# Supplementary Note: Antibody Recognition of a Basic Helical Surface on a Bacterial Antibiotic Biosynthesis Monooxygenase

## The chemical problem at the site

The target is a bacterial antibiotic biosynthesis monooxygenase, and the binder is an antibody Fv made of one heavy and one light variable domain. All structures and binding effects described here are computational estimates, and only experiments could confirm them.

Target sequence: MTESSPSSHRVYRLDKFIVPIGVREEFLAKVKSAHQLLRNQPGFIQDFLLEQPLPDETVQIATLVEWQDQQSIDNARNAVMAAHKSSGFNAQAFTERLGIKVEMGSYQPIAM

Parent Fv at the outset: VH: QVQLQQSGAELVRPGTSVKISCKASGYDFRRSEMGWVKQRPGHGLEWIGDIYPGKGEINYNEKFKGKATLTADTSSSTAYMQLSSLTSEDSAVYFCATEKNLESYWGQGTTLTVSS VL: DIQMTQSSSSFSVSLGDRTTITCKASEDVYGDLAWFQQKPGNAPRLLISGASSLATGVPSRFSGSGSGKDYTLSITSLQTEDVATYYCQQNFGATATFGGGTKLEIK

Backbone model:
């Protein structure tokens, strides 16, 4: 299908977070506002915010974002970094303060 | 190009309900949040809520819970806001708005007049 | 519930001047702060998102800065088309709140 041919250049960002239940709402507040910014970026396709319970009063939160191409996700990352620098927001300090463990990754599609 | 076309002005009585529409074109309606904003003369802007039509995700300003109901019809690319139990304080201009590609797009506004 | 305060409701400025408009949040909004412009008779227009990111088509004489609870919109070299009311909006989390607005008038 001609409209689907660009999908071979799609890039997927999948991040996983292990979040203590007591800070779940504060973490999700920042994630949701961050996704509002991402949804506005050129080349954004779609996103998913997912959760599963874990033992020991924790939850796993996963965020998955589909981007048109590598340039789009690079531009979005730069826009987020510039906004954080200007506002003084430190994402690493934020997740460390909340006791959140982070695993980040970018993925290419596998042809089916 | 992106366009948001709202339904026309409404003159209604207290205690009734009204449904305002916002028809979108020029972008993928399912993949962009549609927000609603109230503006009364002399009171500035108030965020009512937003809806993400592709997933049916809805967020409300607490002040408007029970007053406003947001829905969307993806087959017609149309967002709706219903306002219930109308009073004179609901008299305002109501805007729909979306953001896409680092730009905002707003409807023309719908004037609601609630008079007894 | 996060409140946004714009302490000046209006003020007069001369053409060509530098102007700043301030906005204070009741809680840290982590840079999730937007600025909107509304001219008489028109819908609002996004100027700045994420505290400092300029929206498409917005002149570079507009800039945003700030962190924590305190945010600023700057307009350099004020022009006649900049006569408007300016609103800040926090969008931290799933909800949003506008400030009360600041109206700029020409002296």

Residues are numbered sequentially along each chain as shown. The prefixes H: and L: mark the binder's heavy and light chains; target residues are always called target residues.

The site is largely helical and mixes several kinds of chemistry. Positive charge comes from target Lys30, Lys32, Arg39 and Arg97, while target Glu26 and Asp47 supply isolated negative charge. Aromatic surface is offered by target Phe44, Phe48, Phe89 and Phe94, and small polar groups by target Ser33, Ser86 and Ser87. A binder has to pair the charges, cover the greasy patches and satisfy exposed backbone groups, all at once. In the outset model the light chain lies along target residues 29 to 33 and near target Ser86, while the heavy chain addresses target Gln36 to Phe48.

## Light-chain loops along the target helix

The first candidate carries L:Gly93His, in CDR-L3. Swapping in this substitution is predicted to leave a far weaker binder of the target, so the parent is retained. L:Gly93 has no side chain, and its backbone hydrogen-bonds with the backbone of target Ala29. The model finds no dependable placement for histidine, so its contacts cannot be read; a plausible inference is that its bulk is poorly accommodated here.

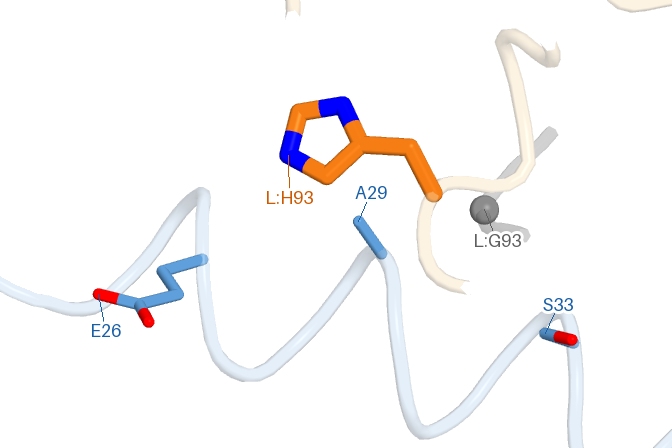
Close-up of L:Gly93His, old side chain gray and new one orange, with target Glu26, Ala29 and Ser33 in blue. These views use one predicted model apiece and draw its polar contacts as dashes; the text follows the consensus of the predictions, so the two can differ.

The next candidate is L:Tyr30Leu, in CDR-L1. Benchmarked against the parent, it is predicted to rank about equally for binding, and it is not carried forward. L:Tyr30 hydrogen-bonds to target Arg97 and lies against target Lys30, Phe89 and Phe94. Leucine keeps the contacts with target Lys30 and Phe89, and the backbone hydrogen bond to target Lys30, but loses those with target Arg97 and Phe94. The retained nonpolar contact may offset what is lost.

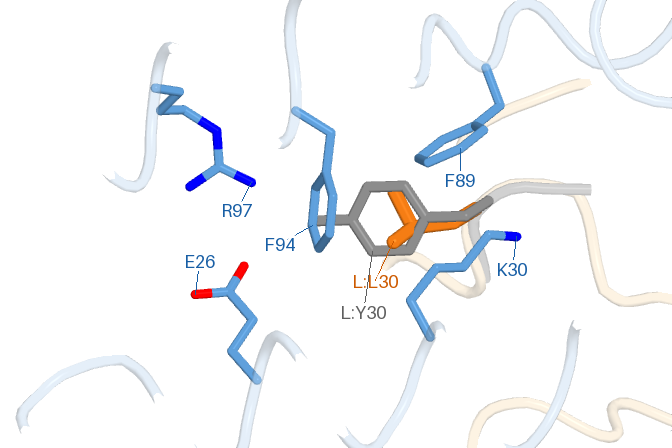
Close-up of L:Tyr30Leu with target Glu26, Lys30, Phe89, Phe94 and Arg97.

L:Asp32Asn tests a charge in the same loop. With this substitution, the overall complex is predicted to be far more loosely bound, and the parent stands. L:Asp32 forms a salt bridge with target Lys30 and a hydrogen bond to target Ser33. Asparagine is similar in size but neutral, so it cannot form that salt bridge, which probably contributes to the loss. Its modelled position is too uncertain to compare contacts.

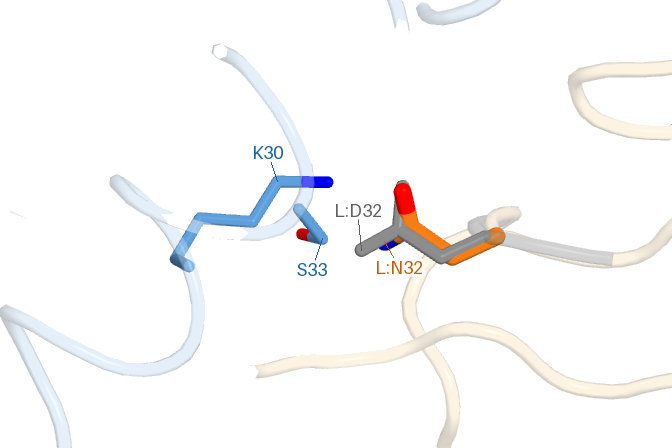
Close-up of L:Asp32Asn, laid onto the pose of the earlier design, with target Lys30 and Ser33.

In CDR-L2, the candidate is L:Ala51Gln. Swapping it in is expected to leave an about equally good binder of the target, and the parent is kept. L:Ala51 only grazes target Ser87. Glutamine reaches further, hydrogen-bonding to target Ser86 and resting on target Ser87, while H:Arg31 gains a hydrogen bond to target Gln46. These additions bring no predicted benefit, and the contacts do not show why.

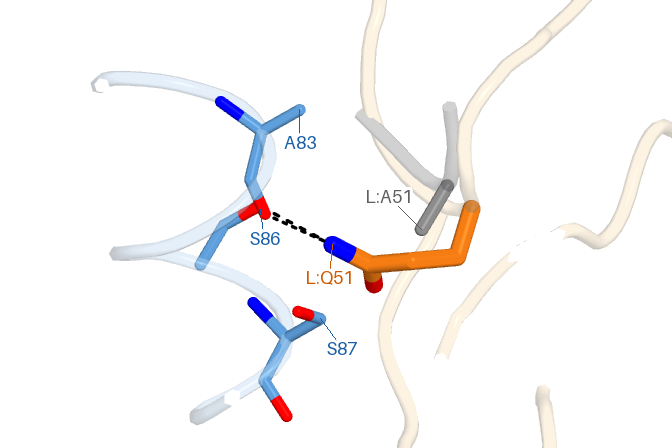
Close-up of L:Ala51Gln with target Ala83, Ser86 and Ser87.

L:Gly93Gln returns to the CDR-L3 glycine. Benchmarked against the parent, this variant is predicted to rank lower for binding, and it is set aside. The glycine again stands to lose its backbone pairing with target Ala29, and glutamine, like histidine, has no reliable modelled placement. Side-chain bulk is again a reasonable but unproven explanation.

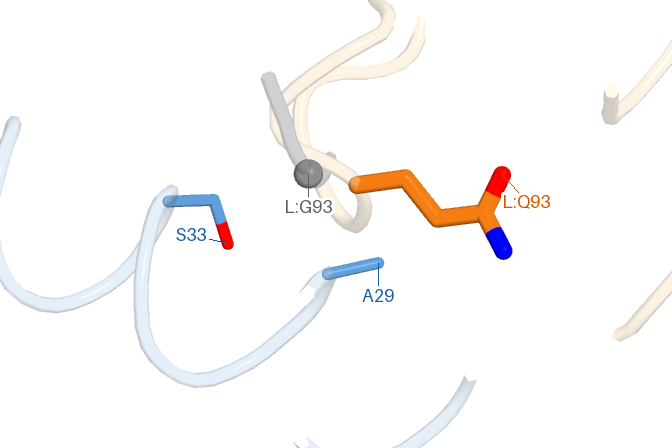
Close-up of L:Gly93Gln with target Ala29 and Ser33.

## Heavy-chain loops around target Arg39 and Asp47

H:Tyr52Trp enlarges an aromatic residue in CDR-H2. With it, the overall complex is predicted to be more loosely bound, so the parent is unchanged. H:Tyr52 stacks against target Arg39; tryptophan keeps that contact and adds target Phe44. H:Arg31 also gains a hydrogen bond to the backbone of target Phe44. Elsewhere, however, H:Asn101 loses its backbone pairing with target Asn40, and L:Asp32 loses its packing against target Ser33. The larger ring may disturb these neighbours.

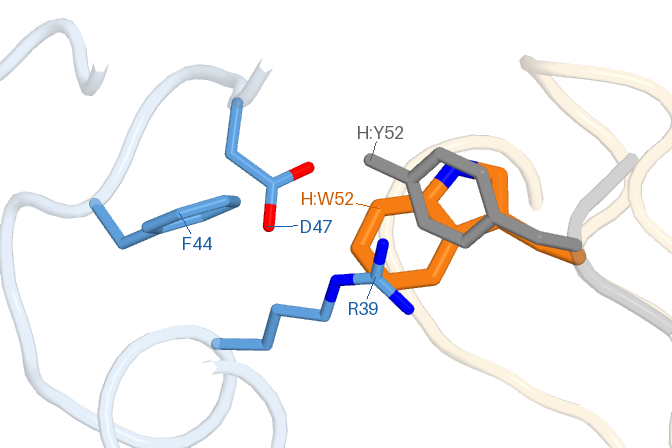
Close-up of H:Tyr52Trp with target Arg39, Phe44 and Asp47.

H:Glu33Asp shortens an acid in CDR-H1. Swapping it in is predicted to leave a far stronger binder of the target, and this candidate becomes the parent. H:Glu33 forms a salt bridge with target Arg39 and packs against target Gln36; H:Asp33 instead hydrogen-bonds to target Gln36. The light chain gains backbone hydrogen bonds from L:Gly50 to target Ser86 and Ser87, and one from L:Ser52 to the backbone of target Ser86. Some contacts disappear: the backbone pairing of H:Asn101 with target Asn40, and those of L:Tyr30 with target Lys30. The shorter acid may permit a better overall fit, although the contacts alone do not establish this.

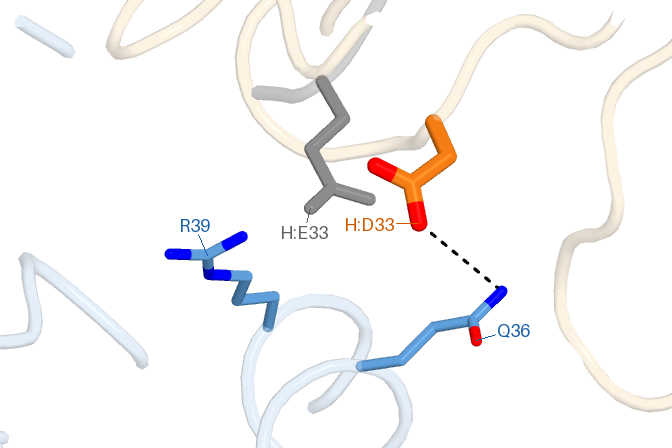
Close-up of H:Glu33Asp with target Gln36 and Arg39.

H:Lys55Ala removes a charged side chain from CDR-H2. Benchmarked against the new parent, it is predicted to rank far lower for binding, and it is not adopted. H:Lys55 forms a salt bridge with target Asp47 and hydrogen-bonds to its backbone, despite lying near the like charge of target Arg39. Alanine makes no lasting contact, and the whole pose shifts, costing the L:Gly50 hydrogen bonds. Losing the positive charge opposite target Asp47 is the likely cause.

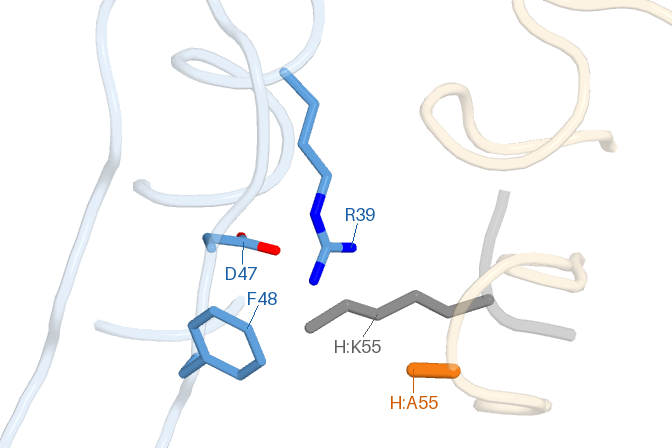
Close-up of H:Lys55Ala with target Arg39, Asp47 and Phe48.

H:Arg30Tyr lies in CDR-H1, at the edge of the interface. With this substitution, the complex is predicted to be about as tightly bound as before, and the parent is retained. H:Arg30 rests on target Met1, whereas tyrosine makes no lasting contact. The lost contact appears to contribute little.

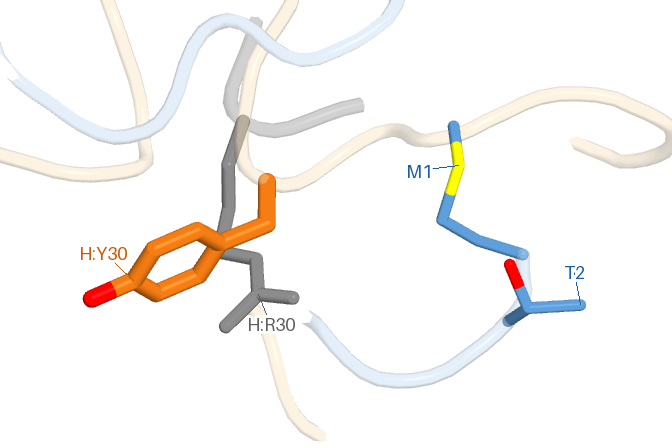
Close-up of H:Arg30Tyr with target Met1 and Thr2.

## CDR-L3 over target Ala29 and its neighbours

L:Gly93Asn places a smaller polar side chain at the glycine. Swapping it in is predicted to leave a far weaker binder of the target, so the parent stays. In this parent, L:Gly93 makes backbone hydrogen bonds to both target Ala29 and Ser33. Asparagine packs against target Ala29, but both hydrogen bonds are gone. Even a modest side chain seems hard to accommodate here.

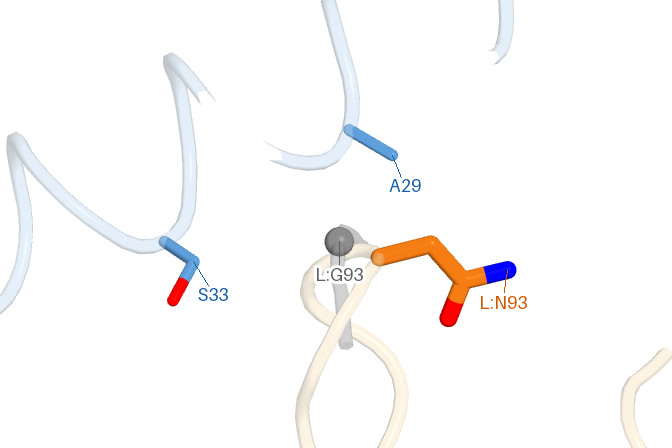
Close-up of L:Gly93Asn with target Ala29 and Ser33.

L:Ala94Phe changes the adjacent residue. Benchmarked against the parent, it is predicted to rank higher for binding, and it becomes the new parent. L:Ala94 scarcely meets target Lys32, while phenylalanine covers target Leu28, Ala29 and Lys32. The larger nonpolar surface plausibly accounts for the gain.

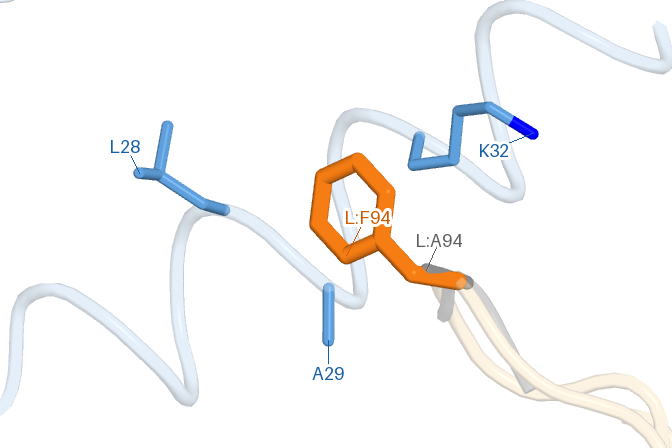
Close-up of L:Ala94Phe with target Leu28, Ala29 and Lys32.

L:Phe94Pro alters that same position. With it, the overall complex is predicted to be far more loosely bound, and the parent is kept. Proline touches only target Ala29, giving up target Leu28 and Lys32, and L:Gly93 loses its backbone hydrogen bond to target Ser33. The smaller, non-aromatic side chain covers less of the helix, a likely part of the cost.

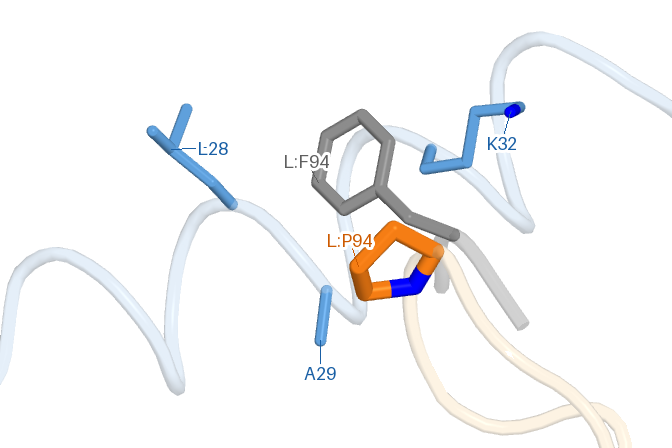
Close-up of L:Phe94Pro with target Leu28, Ala29 and Lys32.

L:Phe92Trp enlarges a neighbouring aromatic residue. Swapping it in is expected to leave a far weaker binder of the target, and it is not carried forward. L:Phe92 packs against target Ala29 and Lys30; tryptophan keeps both and adds target Ser33. Meanwhile L:Tyr30 loses its hydrogen bond to target Glu26 and its packing on target Phe94. Extra bulk may displace the tyrosine, outweighing the local gain.

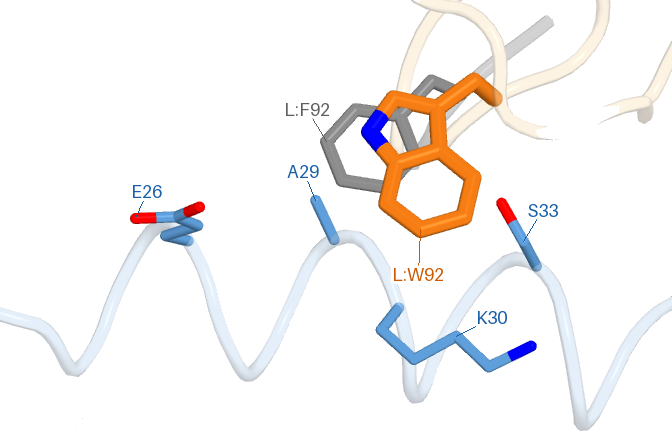
Close-up of L:Phe92Trp with target Glu26, Ala29, Lys30 and Ser33.

L:Phe94Leu retains a nonpolar side chain but removes the ring. Benchmarked against the parent, it is predicted to rank far lower for binding, and the parent remains. Leucine keeps only target Lys32 of the three phenylalanine contacts, and the L:Gly93 hydrogen bond to target Ser33 is lost again. Greasiness alone seems insufficient; the broader aromatic surface appears to matter.

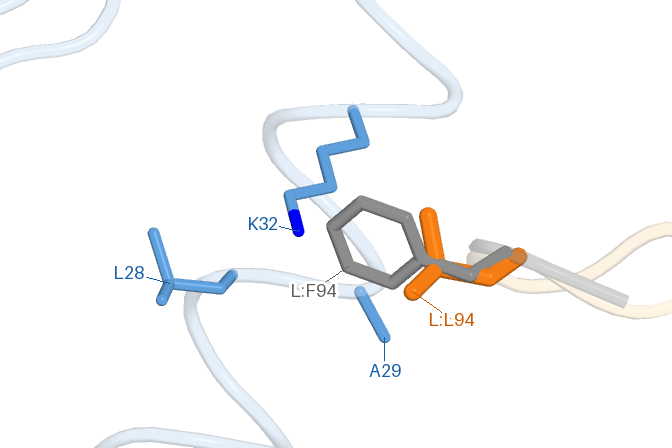
Close-up of L:Phe94Leu with target Leu28, Ala29 and Lys32.

## CDR-L1 between target Glu26 and Ser87

L:Tyr30Val revisits the CDR-L1 tyrosine. With this substitution, the complex is predicted to be far more loosely bound, so the parent is unchanged. L:Tyr30 now hydrogen-bonds to target Glu26 and Arg97 and packs on target Glu26, Phe89 and Phe94. Valine touches only target Lys30 and Phe89. It cannot replace the tyrosine's polar contacts, a probable source of the loss.

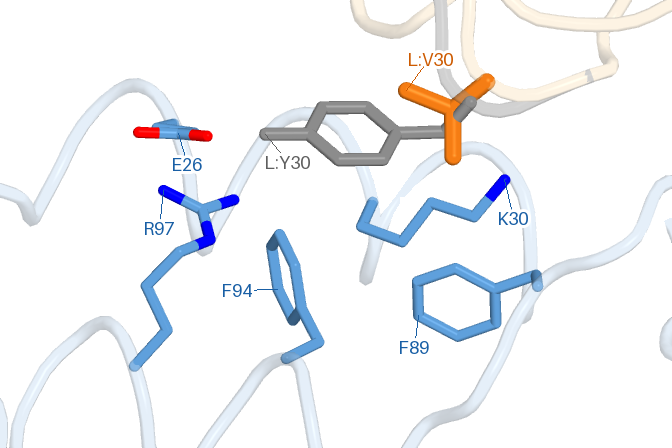
Close-up of L:Tyr30Val with target Glu26, Lys30, Phe89, Phe94 and Arg97.

L:Gly31Arg adds a long, charged side chain next door. Swapping it in is predicted to leave a far weaker binder of the target, and it is set aside. L:Gly31 barely meets target Ser87; arginine packs there and hydrogen-bonds to its backbone. Yet L:Gly50 and L:Ser52 lose hydrogen bonds to target Ser86. The added bulk may disturb CDR-L2.

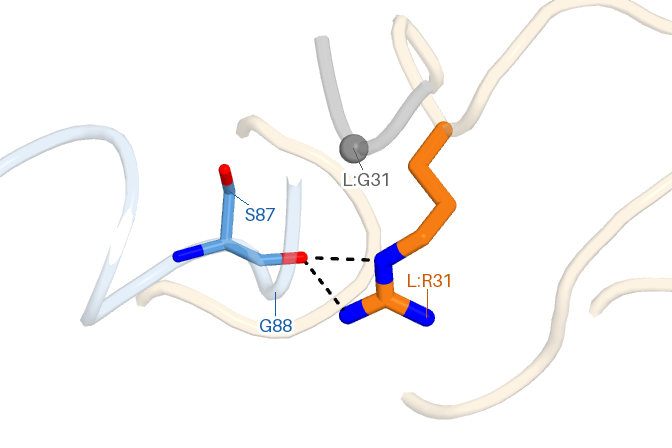
Close-up of L:Gly31Arg with target Ser87 and Gly88.

L:Gly31Asn is a smaller, neutral change at the same site. Benchmarked against the parent, it is also predicted to rank far lower for binding, and the parent holds. Asparagine hydrogen-bonds to the backbone of target Ser87, but the L:Gly50 hydrogen bond to target Ser86, the H:Lys55 salt bridge with target Asp47 and the L:Tyr30 packing on target Phe89 all vanish. As with arginine, one new contact does not compensate.

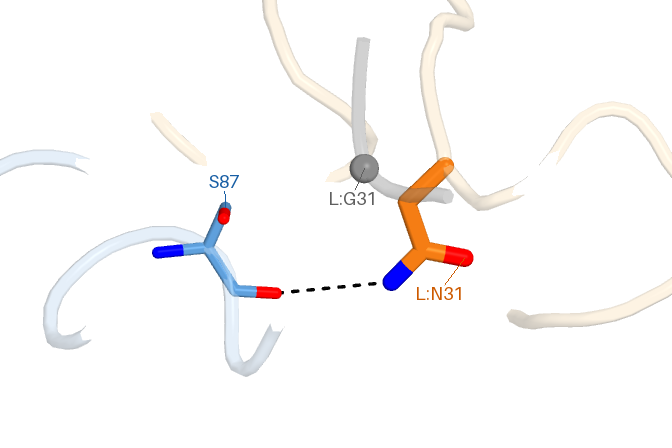
Close-up of L:Gly31Asn with target Ser87.

## The CDR-H2 lysine opposite target Asp47

H:Lys55Trp replaces the lysine with a large aromatic residue. With it, the overall complex is predicted to be far more loosely bound, and the parent is retained. Tryptophan cannot form the lysine's salt bridge with target Asp47, which probably explains part of the loss. Its modelled placement is too uncertain to say more.

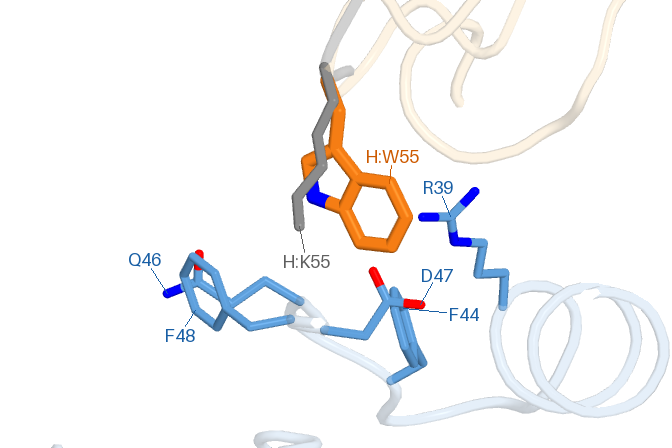
Close-up of H:Lys55Trp, laid onto the pose of the earlier design, with target Arg39, Phe44, Gln46, Asp47 and Phe48.

## The best design and what this target wants

The overall best design combines H:Glu33Asp/L:Ala94Phe and is predicted to bind far better than the starting Fv.

Best design: VH: QVQLQQSGAELVRPGTSVKISCKASGYDFRRSDMGWVKQRPGHGLEWIGDIYPGKGEINYNEKFKGKATLTADTSSSTAYMQLSSLTSEDSAVYFCATEKNLESYWGQGTTLTVSS VL: DIQMTQSSSSFSVSLGDRTTITCKASEDVYGDLAWFQQKPGNAPRLLISGASSLATGVPSRFSGSGSGKDYTLSITSLQTEDVATYYCQQNFGFTATFGGGTKLEIK

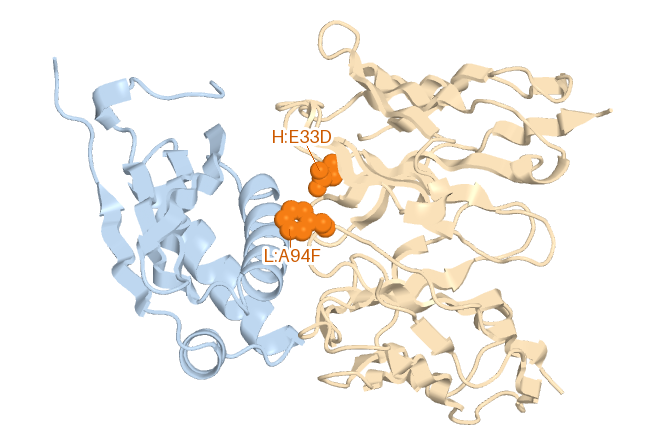
The whole complex, target pale blue and binder pale orange, with the side chains that differ from the start, H:Asp33 and L:Phe94, as orange spheres.

The predictions favor a binder that matches charge at two points: a lysine at H:55 for target Asp47, and an aspartate at L:32 for target Lys30 and Ser33. At H:33 they favor the shorter acid, even without its direct salt bridge to target Arg39.

Along the helix, the predictions favor phenylalanine at L:94 over alanine, proline or leucine, and phenylalanine over tryptophan at L:92. Glycine is preferred at L:93 against every replacement tried, and at L:31 against both; side chains there are best avoided, even where they add a contact. Tyrosine at H:52 is preferred to tryptophan.

Position L:30 calls for more caution. Leucine matches tyrosine in the starting design, but valine is far worse in the later one, where tyrosine also reaches target Glu26. Because both the replacement and the background differ, keeping tyrosine is the safer choice rather than a firm rule. H:30 and L:51 appear tolerant of the single changes tried. Overall, a new contact is a poor guide by itself: the predictions favor changes that leave the neighbouring loops' contacts in place.